Interviewer: The target is a glyoxalase from Bacteroidota: MKIDHIAIWTHQLEALKHYYMSWFQAVAGPKYVNHLKQYESYFLSFEGETRVEIMQRPDIPVNANDPVVNQYTGYIHIAFEVKSMDAVSELAEQMSKAGLPILDGPRRTGDGYFEFVTIDPDENRIEVTSAYLSPGL

The starting minibinder is: GLSPEEFQKAKEEASARVGLELRREAWILAKAYAALPGGSPSEKLERLLKAFREKAREVARSAGVFSEEEVERIVEFQALLLVRAFRWEVLNQ

Predicted complex (target, then binder):
């Protein structure tokens, strides 16, 4: 078995779609609409097989927690692998120049990665990472 | 003017543009206001929210595709997220 997709609720579906297209090379599938439920969604595809589903329905409450300042038990982030440490640094610089937050890094991790942390428009944490050490070598 | 389909597409494009612009503005303003000398975080946040709501309403209205109810939902949602951005910037000063 493999992970087919991860799903995100949003109240800004089109902005979230274009964010992932602009910064993470997402390709959006066709918009799905269920008029009876006022439900709308997209599947976002990337280089790999795993997709991100983004969904909107007006009755979904906004997260009462402050996930920018605090971390909570549960799903924490999506990690995007990029080709090299230079690619990690370049994306962090481009996002920062565009006014987007860099919450941590870029930095080396103790487990052999070079990475930074940002958030998407809905405050979901994103890790951008590249391996710089081969595991077991 | 626009056909129903063209209007829906224009509304989708405007929703993306307005949402992205307001999130970017929120982080830029949160950083700037958190760094201001003098005043309490509460006083800074009050000034920030007033300025941001005015700007956000202008941006959403200028798109020409939103009802006033939709404009107010956009503004209040983005203001909520702005408060969280401001708190983060204050803690990381």
């Amino acid at each position: 078995m493999k992970i087919d997709h991860i799903a995100i609720w949003t109240h800004q579906l089109e902005a979230l779609k274009h964010y992932y297209m602009s910064w993470f090379q997402a390709v959006a599938g066709p918009k799905y609409v269920n008029h009876l439920k006022q439900y709308e969604s997209y599947f976002l595809s990337f280089e790999g097989e795993t997709r991100v589903e983004i969904m909107q329905r007006p009755d979904i409450p906004v997260n009462a927690n402050d996930p920018v300042v605090n971390q909570y038990t549960g799903y924490i982030h999506i990690a995007f692998e990029v080709k090299s440490m230079d690619a990690v640094s370049e994306l962090a610089e481009q996002m920062s120049k565009a006014g987007l937050p860099i919450l941590d890094g870029p930095r080396r991790t103790g487990d052999g990665y070079f990475e930074f942390v940002t958030i998407d428009p809905d405050e979901n944490r994103i890790e951008v990472t590249s391996a710089y050490l081969s595991p077991g070598l | 003017g626009l056909s129903p389909e063209e209007f829906q597409k224009a509304k989708e494009e405007a929703s993306a543009r307005v949402g992205l612009e307001l999130r970017r503005e929120a982080w830029i303003l949160a950083k700037a206001y958190a760094a201001l000398p003098g005043g309490s975080p509460s006083e800074k946040l009050e000034r920030l929210l007033k300025a941001f709501r005015e700007k956000a309403r202008e941006v959403a209205r200028s798109a020409g595709v939103f009802s006033e109810e939709e404009v107010e939902r956009i503004v209040e949602f983005q203001a909520l997220l702005l408060v969280r951005a401001f708190r983060w910037e204050v803690l990381n000063q």

Designer: Every structure and effect discussed here is computed, coming from a model's assessment of a predicted interface rather than from measurement.

Interviewer: Suppose the binder carries Leu81→Tyr. Does it become a poorer binder?

Designer: No, it is predicted to be about as good as before. Leu81, on helix 3, rests against target Glu123. Tyrosine keeps that contact and hydrogen-bonds to target Asp122, without evident benefit. The starting design remains the template, the best design so far, on which variants are built.

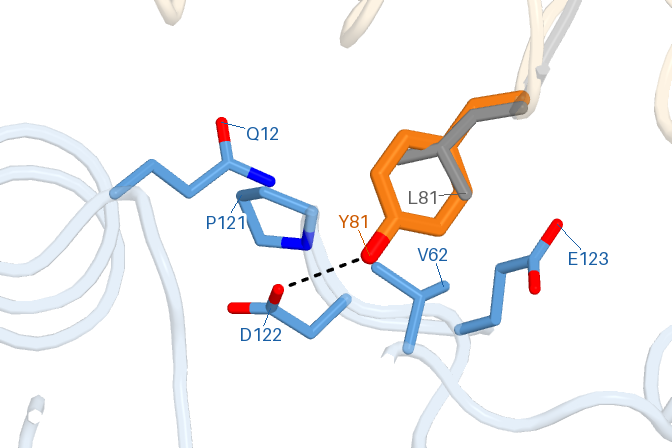
Leu81→Tyr, with the old side chain gray, the new one orange, and target residues, including Asp122 and Glu123, blue. Here and below, any dashes link polar atoms that lie close in one sampled model; the text counts only contacts that most of the models share.

Interviewer: Does Glu12→Arg show enhanced affinity over the template?

Designer: No, predicted affinity is greatly diminished. Glu12, on helix 1, forms a salt bridge with target Lys31 while lying close to the like-charged target Glu14. Arginine might suit Glu14 but repel Lys31, though the model finds no reliable pose to confirm this.

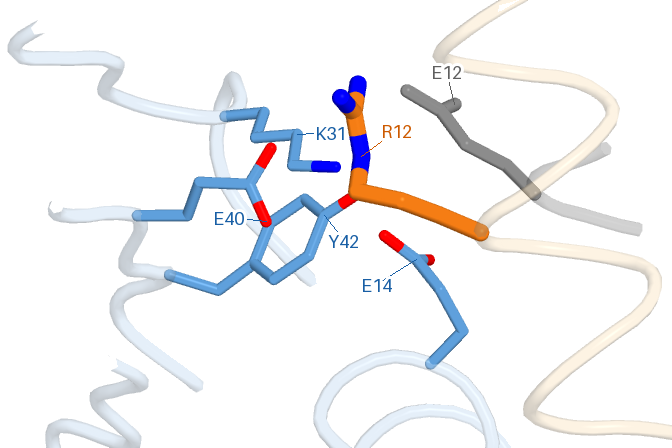
Glu12→Arg, overlaid on the template's pose, with target Glu14 and Lys31.

Interviewer: Is Leu22→Met/Leu91→Glu predicted to bind more strongly?

Designer: No, it appears to bind far more weakly, and its placement is uncertain. Binder Leu22 has no consistent target contact, while Leu91 leans on target Val69. A charge beside that valine could be costly, but either substitution may be responsible.

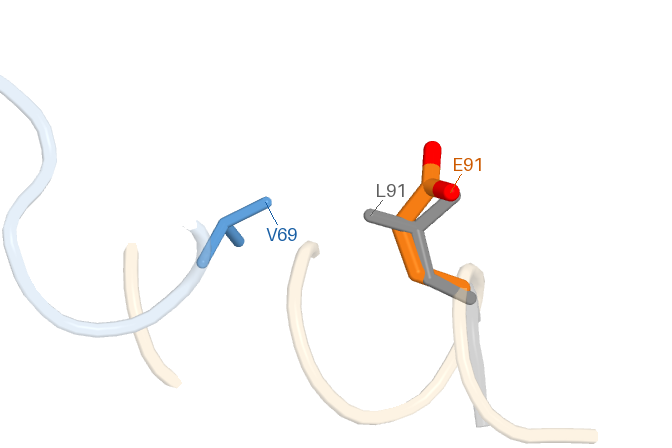
Leu91→Glu, overlaid on the template's pose, with target Val69.

Interviewer: How would you classify Glu12→Trp: affinity-enhancing, affinity-reducing or neutral?

Designer: Strongly affinity-reducing, by prediction. Tryptophan cannot form the salt bridge to target Lys31 and may be too bulky for this polar spot. Without a dependable pose, that remains an inference.

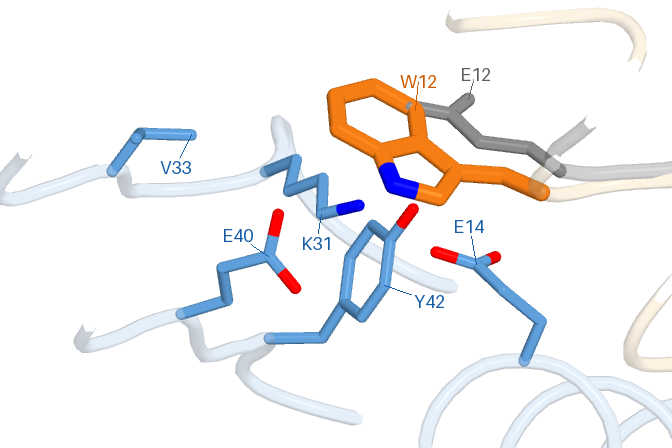
Glu12→Trp, overlaid on the template's pose, with target Glu14, Lys31 and Tyr42.

Interviewer: Should Arg87→Met be considered a gain-of-binding variant?

Designer: No, it loses much of its predicted binding and has no settled pose. Binder Arg87 only grazes target Asp66 and Val69, so the contacts don't explain such a large drop.

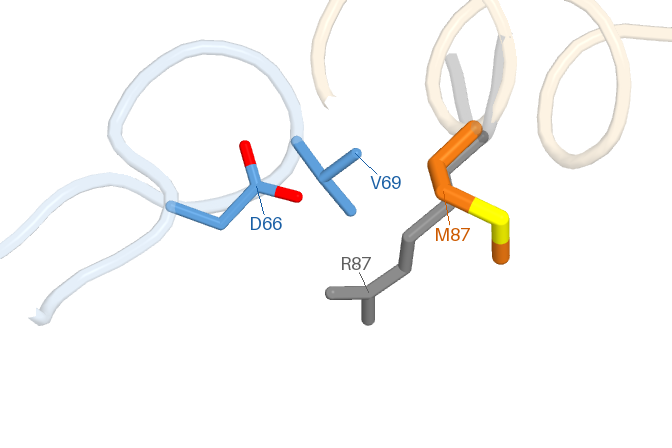
Arg87→Met, overlaid on the template's pose, with target Asp66 and Val69.

Interviewer: Does Phe77→Leu damage binding?

Designer: It doesn't; predicted binding improves. On helix 3, Phe77 touches target His11, Gln12 and Val62. Leucine keeps only the first two, so perhaps a smaller hydrophobic side chain simply sits more comfortably against these loops. This variant becomes the template.

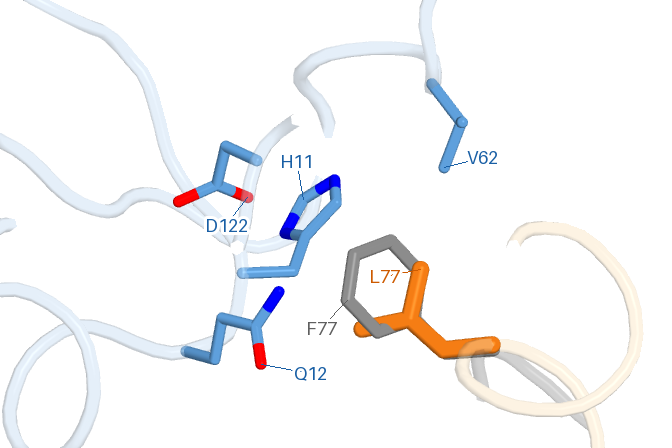
Phe77→Leu with target His11, Gln12 and Val62.

Interviewer: Suppose Glu12→Met is added. Is the binder poorer?

Designer: Yes, much poorer in the model. Methionine gives up the bridge to target Lys31 and finds no lasting contact. The binder also shifts, separating its Leu20, Trp27 and Ile28 from target His18, Val68 and Gly99, respectively. A long nonpolar side chain seems ill suited to this charged patch.

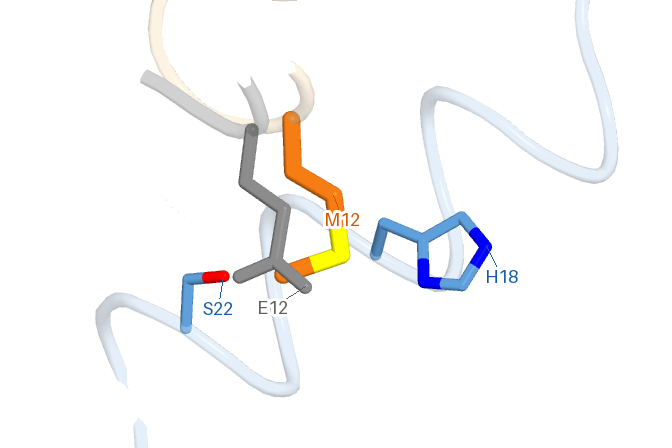
Glu12→Met, with the earlier binder overlaid on the variant's pose, and target His18 and Ser22.

Interviewer: Does Leu20→Phe/Leu77→Arg enhance affinity over the template?

Designer: No, computed affinity is sharply diminished, with no trustworthy pose. Binder Leu20 nestles against Ala15, His18 and Tyr19 on a target helix, where phenylalanine might be crowded. Arginine meanwhile brings a charge toward target His11 and Gln12. This pair doesn't separate the two effects.

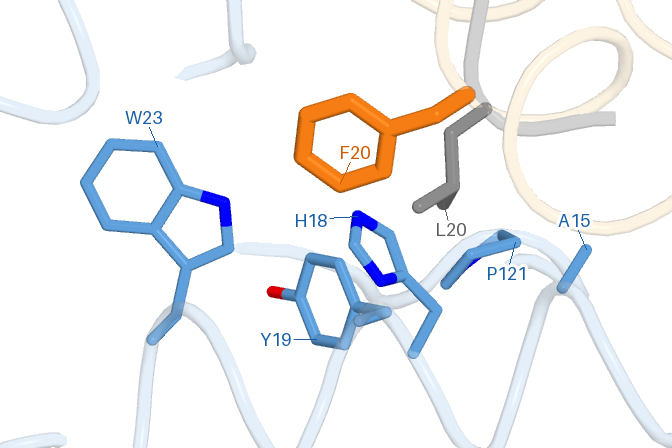
Leu20→Phe with target Ala15, His18 and Tyr19.

Interviewer: Is Arg23→Phe/Leu81→Tyr predicted to bind more strongly?

Designer: Yes, it appears to. Binder Arg23 touches target Pro121 and hydrogen-bonds to its backbone. Phenylalanine trades that bond for broader packing against target Tyr19, Leu100, Asp120 and Pro121, a largely nonpolar patch that plausibly suits a ring. Binder Tyr81 retains target Glu123, reaches Pro121 and hydrogen-bonds to Asp122.

Tyr81 alone makes little difference on the starting design, which points toward Phe23, but the two may cooperate. Both join Leu77 in the template.

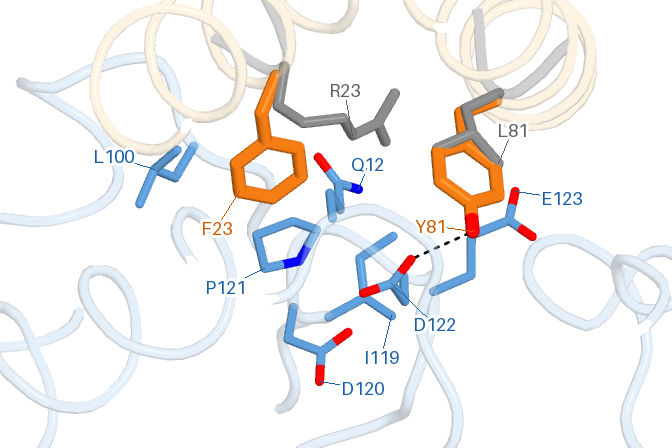
Arg23→Phe/Leu81→Tyr with target Leu100, Asp120, Pro121, Asp122 and Glu123.

Interviewer: Is Arg24→Ile/Arg84→Asn affinity-enhancing, affinity-reducing or neutral?

Designer: Neutral, as modelled. Isoleucine keeps Arg24's contact with target Leu100 and adds Gly99. Binder Arg84 hydrogen-bonds to the backbone of target Asn63 and Asn65 and forms a salt bridge with Glu123. The shorter asparagine loses those bonds but hydrogen-bonds to Glu123 and touches target Asp66 and Val68, which may compensate. The template stays.

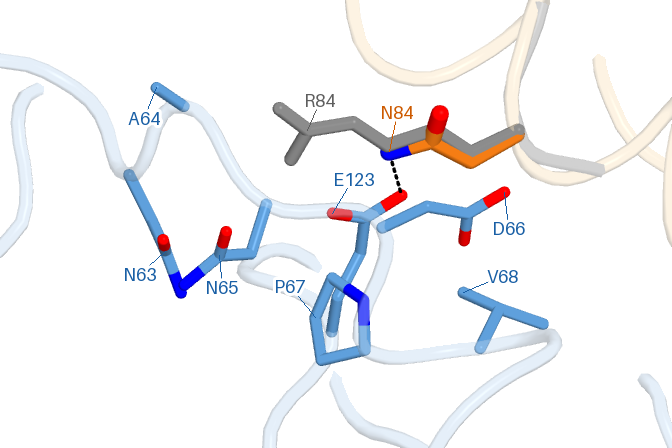
Arg84→Asn with target Asn63, Asn65, Asp66, Val68 and Glu123.

Interviewer: Does Glu12→Gln count as a gain-of-binding variant?

Designer: No, the predicted effect is neutral, so glutamate stays. Glutamine still lies against target Glu14. Losing the charge removes both the bridge to target Lys31 and the repulsion from Glu14, and these may cancel. On this template, the bridge looks dispensable.

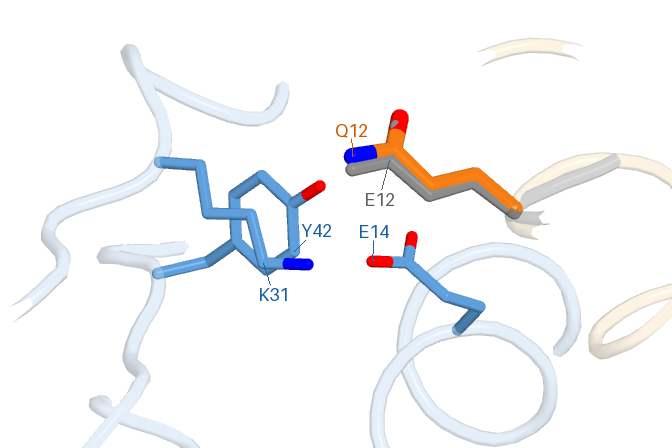
Glu12→Gln with target Glu14, Lys31 and Tyr42.

Interviewer: Assess whether Phe23→Tyr/Leu77→Arg damages binding.

Designer: It doesn't; computed binding is stable. Tyrosine keeps the ring's contacts, adds target Pro101 and hydrogen-bonds to the backbone of target Ile119. Arginine holds target His11 but loses Gln12, and binder Leu80 leaves target Val62. Neither substitution is kept. Since Arg77 is tolerated here, Phe20 looks the likelier cause of the earlier loss, although the backgrounds differ.

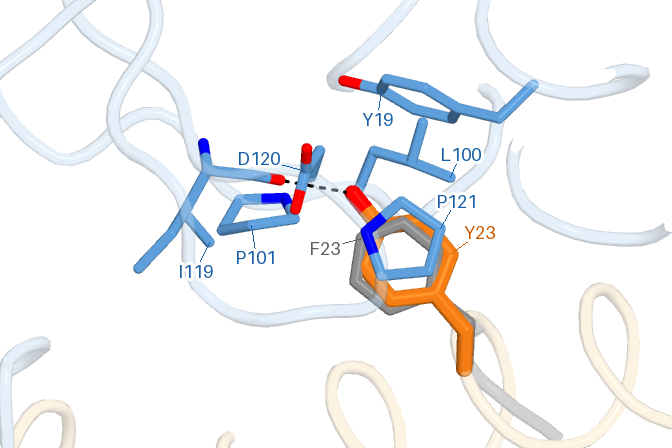
Phe23→Tyr with target Tyr19, Pro101 and Ile119.

Interviewer: With Glu12→Ala/Arg87→Gln present, would the binder be poorer?

Designer: No, it is expected to be about as good, and the template is unchanged. Alanine still touches target Glu14. Binder Arg87 pairs with target Asp66 in this template, whereas glutamine only brushes Asp66 and Val69. The salt bridges to target Lys31 and Asp66 thus both disappear at little apparent net cost.

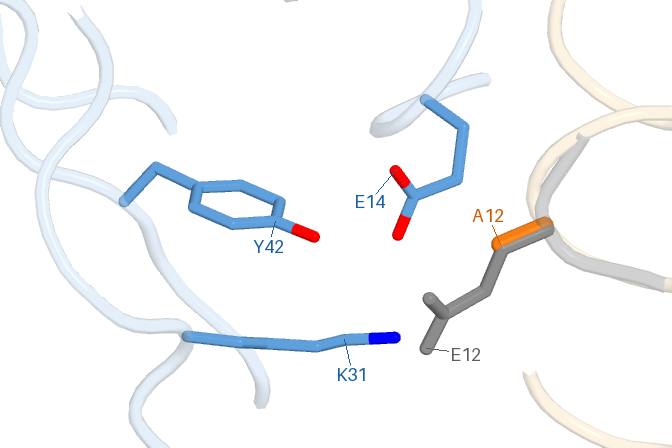
Glu12→Ala with target Glu14, Lys31 and Tyr42.

Interviewer: Does Glu89→Phe show enhanced affinity?

Designer: No, predicted affinity is comparable. Neither side chain steadily engages the target, which probably explains it, although binder Trp27 picks up target Leu103. Glu89 is retained.

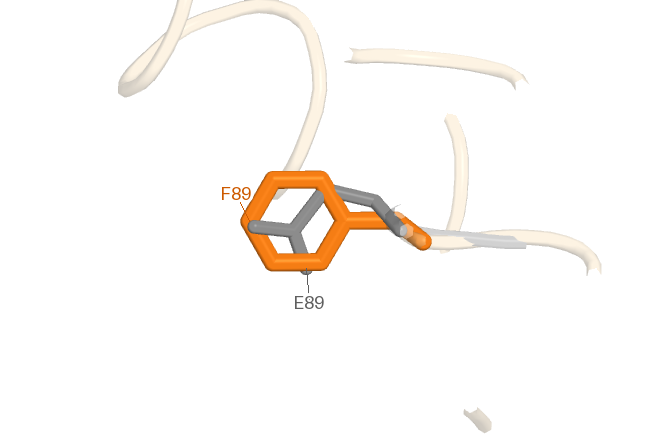
Glu89→Phe, with no target residue near enough to draw.

Interviewer: Is Arg24→Ala/Arg87→Ile predicted to bind more strongly?

Designer: No, it appears comparable and isn't carried forward. Alanine hardly reaches target Leu100, where Arg24 rests. Isoleucine exchanges the bridge to target Asp66 for nonpolar contact with target Val69, possibly an even trade.

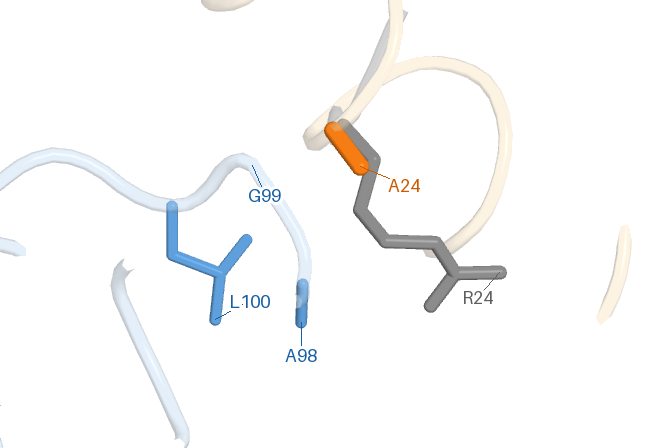
Arg24→Ala with target Ala98, Gly99 and Leu100.

Interviewer: Would you class Gln78→Ser/Arg84→Phe as enhancing, reducing or neutral?

Designer: Severely affinity-reducing in the prediction, with no convincing pose. Serine may be too short to keep Gln78's hydrogen bond to target Gln12. Phenylalanine cannot replace Arg84's bonds to the target's loop backbone and Glu123, whereas asparagine at least bonds to Glu123. Either change could account for the loss.

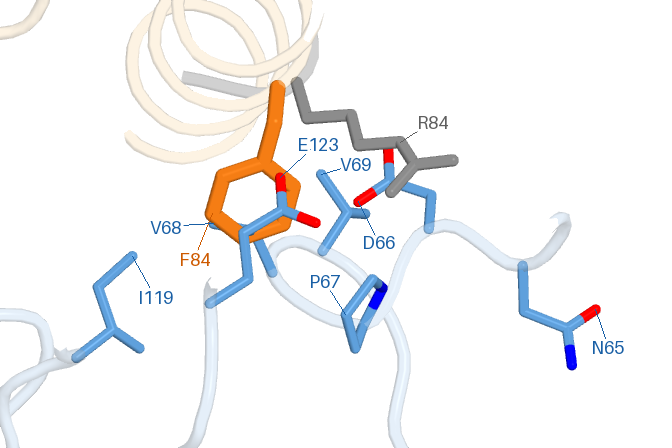
Arg84→Phe, overlaid on the template's pose, with target Asn65, Asp66 and Glu123.

Interviewer: Should Arg87→Phe be considered a gain-of-binding variant?

Designer: No, modelled binding falls steeply. The ring loses the bridge to target Asp66 and scarcely meets Val69. Binder Phe23, Tyr81 and Arg84 also part from target Tyr19, Pro121 and Pro67, respectively, despite new contacts elsewhere. Because the glutamine and isoleucine variants tolerate losing the bridge, this wider disturbance seems the likelier cause.

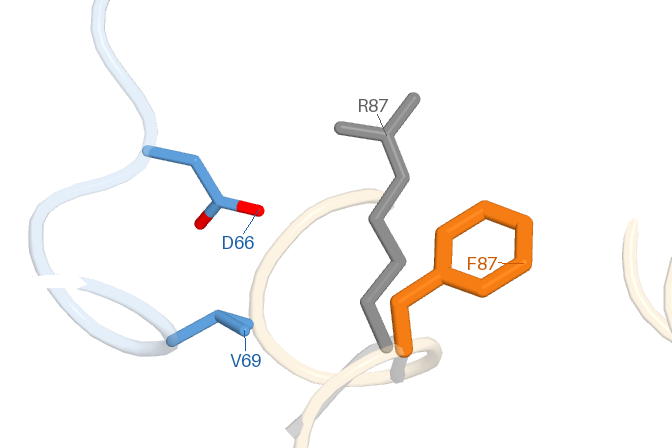
Arg87→Phe with target Asp66 and Val69.

Interviewer: Does Phe23→Tyr alone damage binding?

Designer: It doesn't; predicted binding holds steady. Tyrosine again preserves the ring's packing, reaches target Pro101 and bonds to the backbone of target Ile119. That bond may only repay the cost of stripping water from the hydroxyl. Phe23 stays.

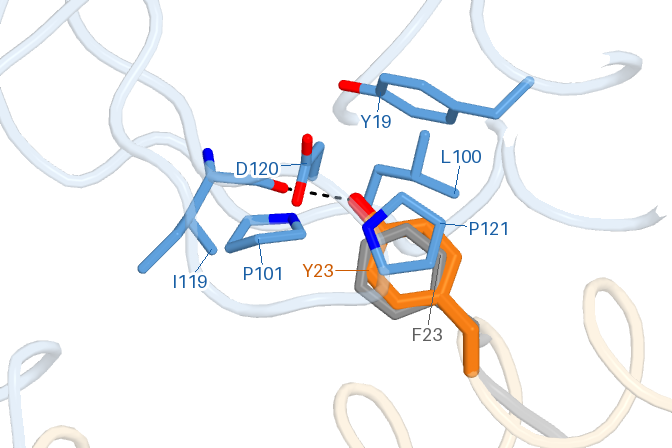
Phe23→Tyr with target Tyr19, Leu100, Pro101 and Ile119.

Interviewer: Which design is best overall?

Designer: The one carrying Arg23→Phe/Phe77→Leu/Leu81→Tyr. It is predicted to bind far better than the start, with a confidently modelled interface.

Its sequence is: GLSPEEFQKAKEEASARVGLELFREAWILAKAYAALPGGSPSEKLERLLKAFREKAREVARSAGVFSEEEVERIVELQALYLVRAFRWEVLNQ

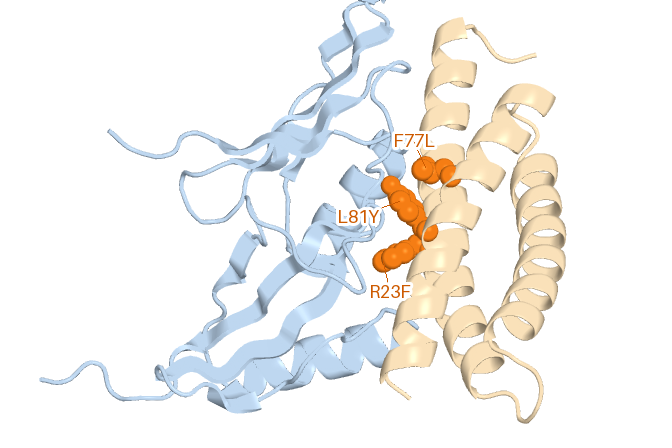
The final complex, with the target pale blue, the binder pale orange, and side chains that differ from the start as orange spheres.

Interviewer: What does this target want from a binder?

Designer: The predictions favor nonpolar packing from helices 1 and 3, supported by hydrogen bonds. That means phenylalanine or tyrosine at binder position 23 against target Tyr19, Leu100 and Pro121, and leucine over phenylalanine at 77, beside target His11 and Gln12. Binder Tyr81 suits target Asp122, though it brings no gain alone.

They also favor keeping binder Leu20 and Leu91, with hydrogen-bonding side chains at 78 and 84, although that evidence comes from paired substitutions. Binder Trp27 and Trp88 cover the target's nonpolar loop residues around Val68, but no variant tests them.

The substitutions to avoid are arginine, tryptophan or methionine at binder position 12 and methionine or phenylalanine at 87. Glutamine or alanine at 12 and glutamine or isoleucine at 87 are tolerated on the final template, mostly in pairs, so side-chain fit may matter more there than salt bridges.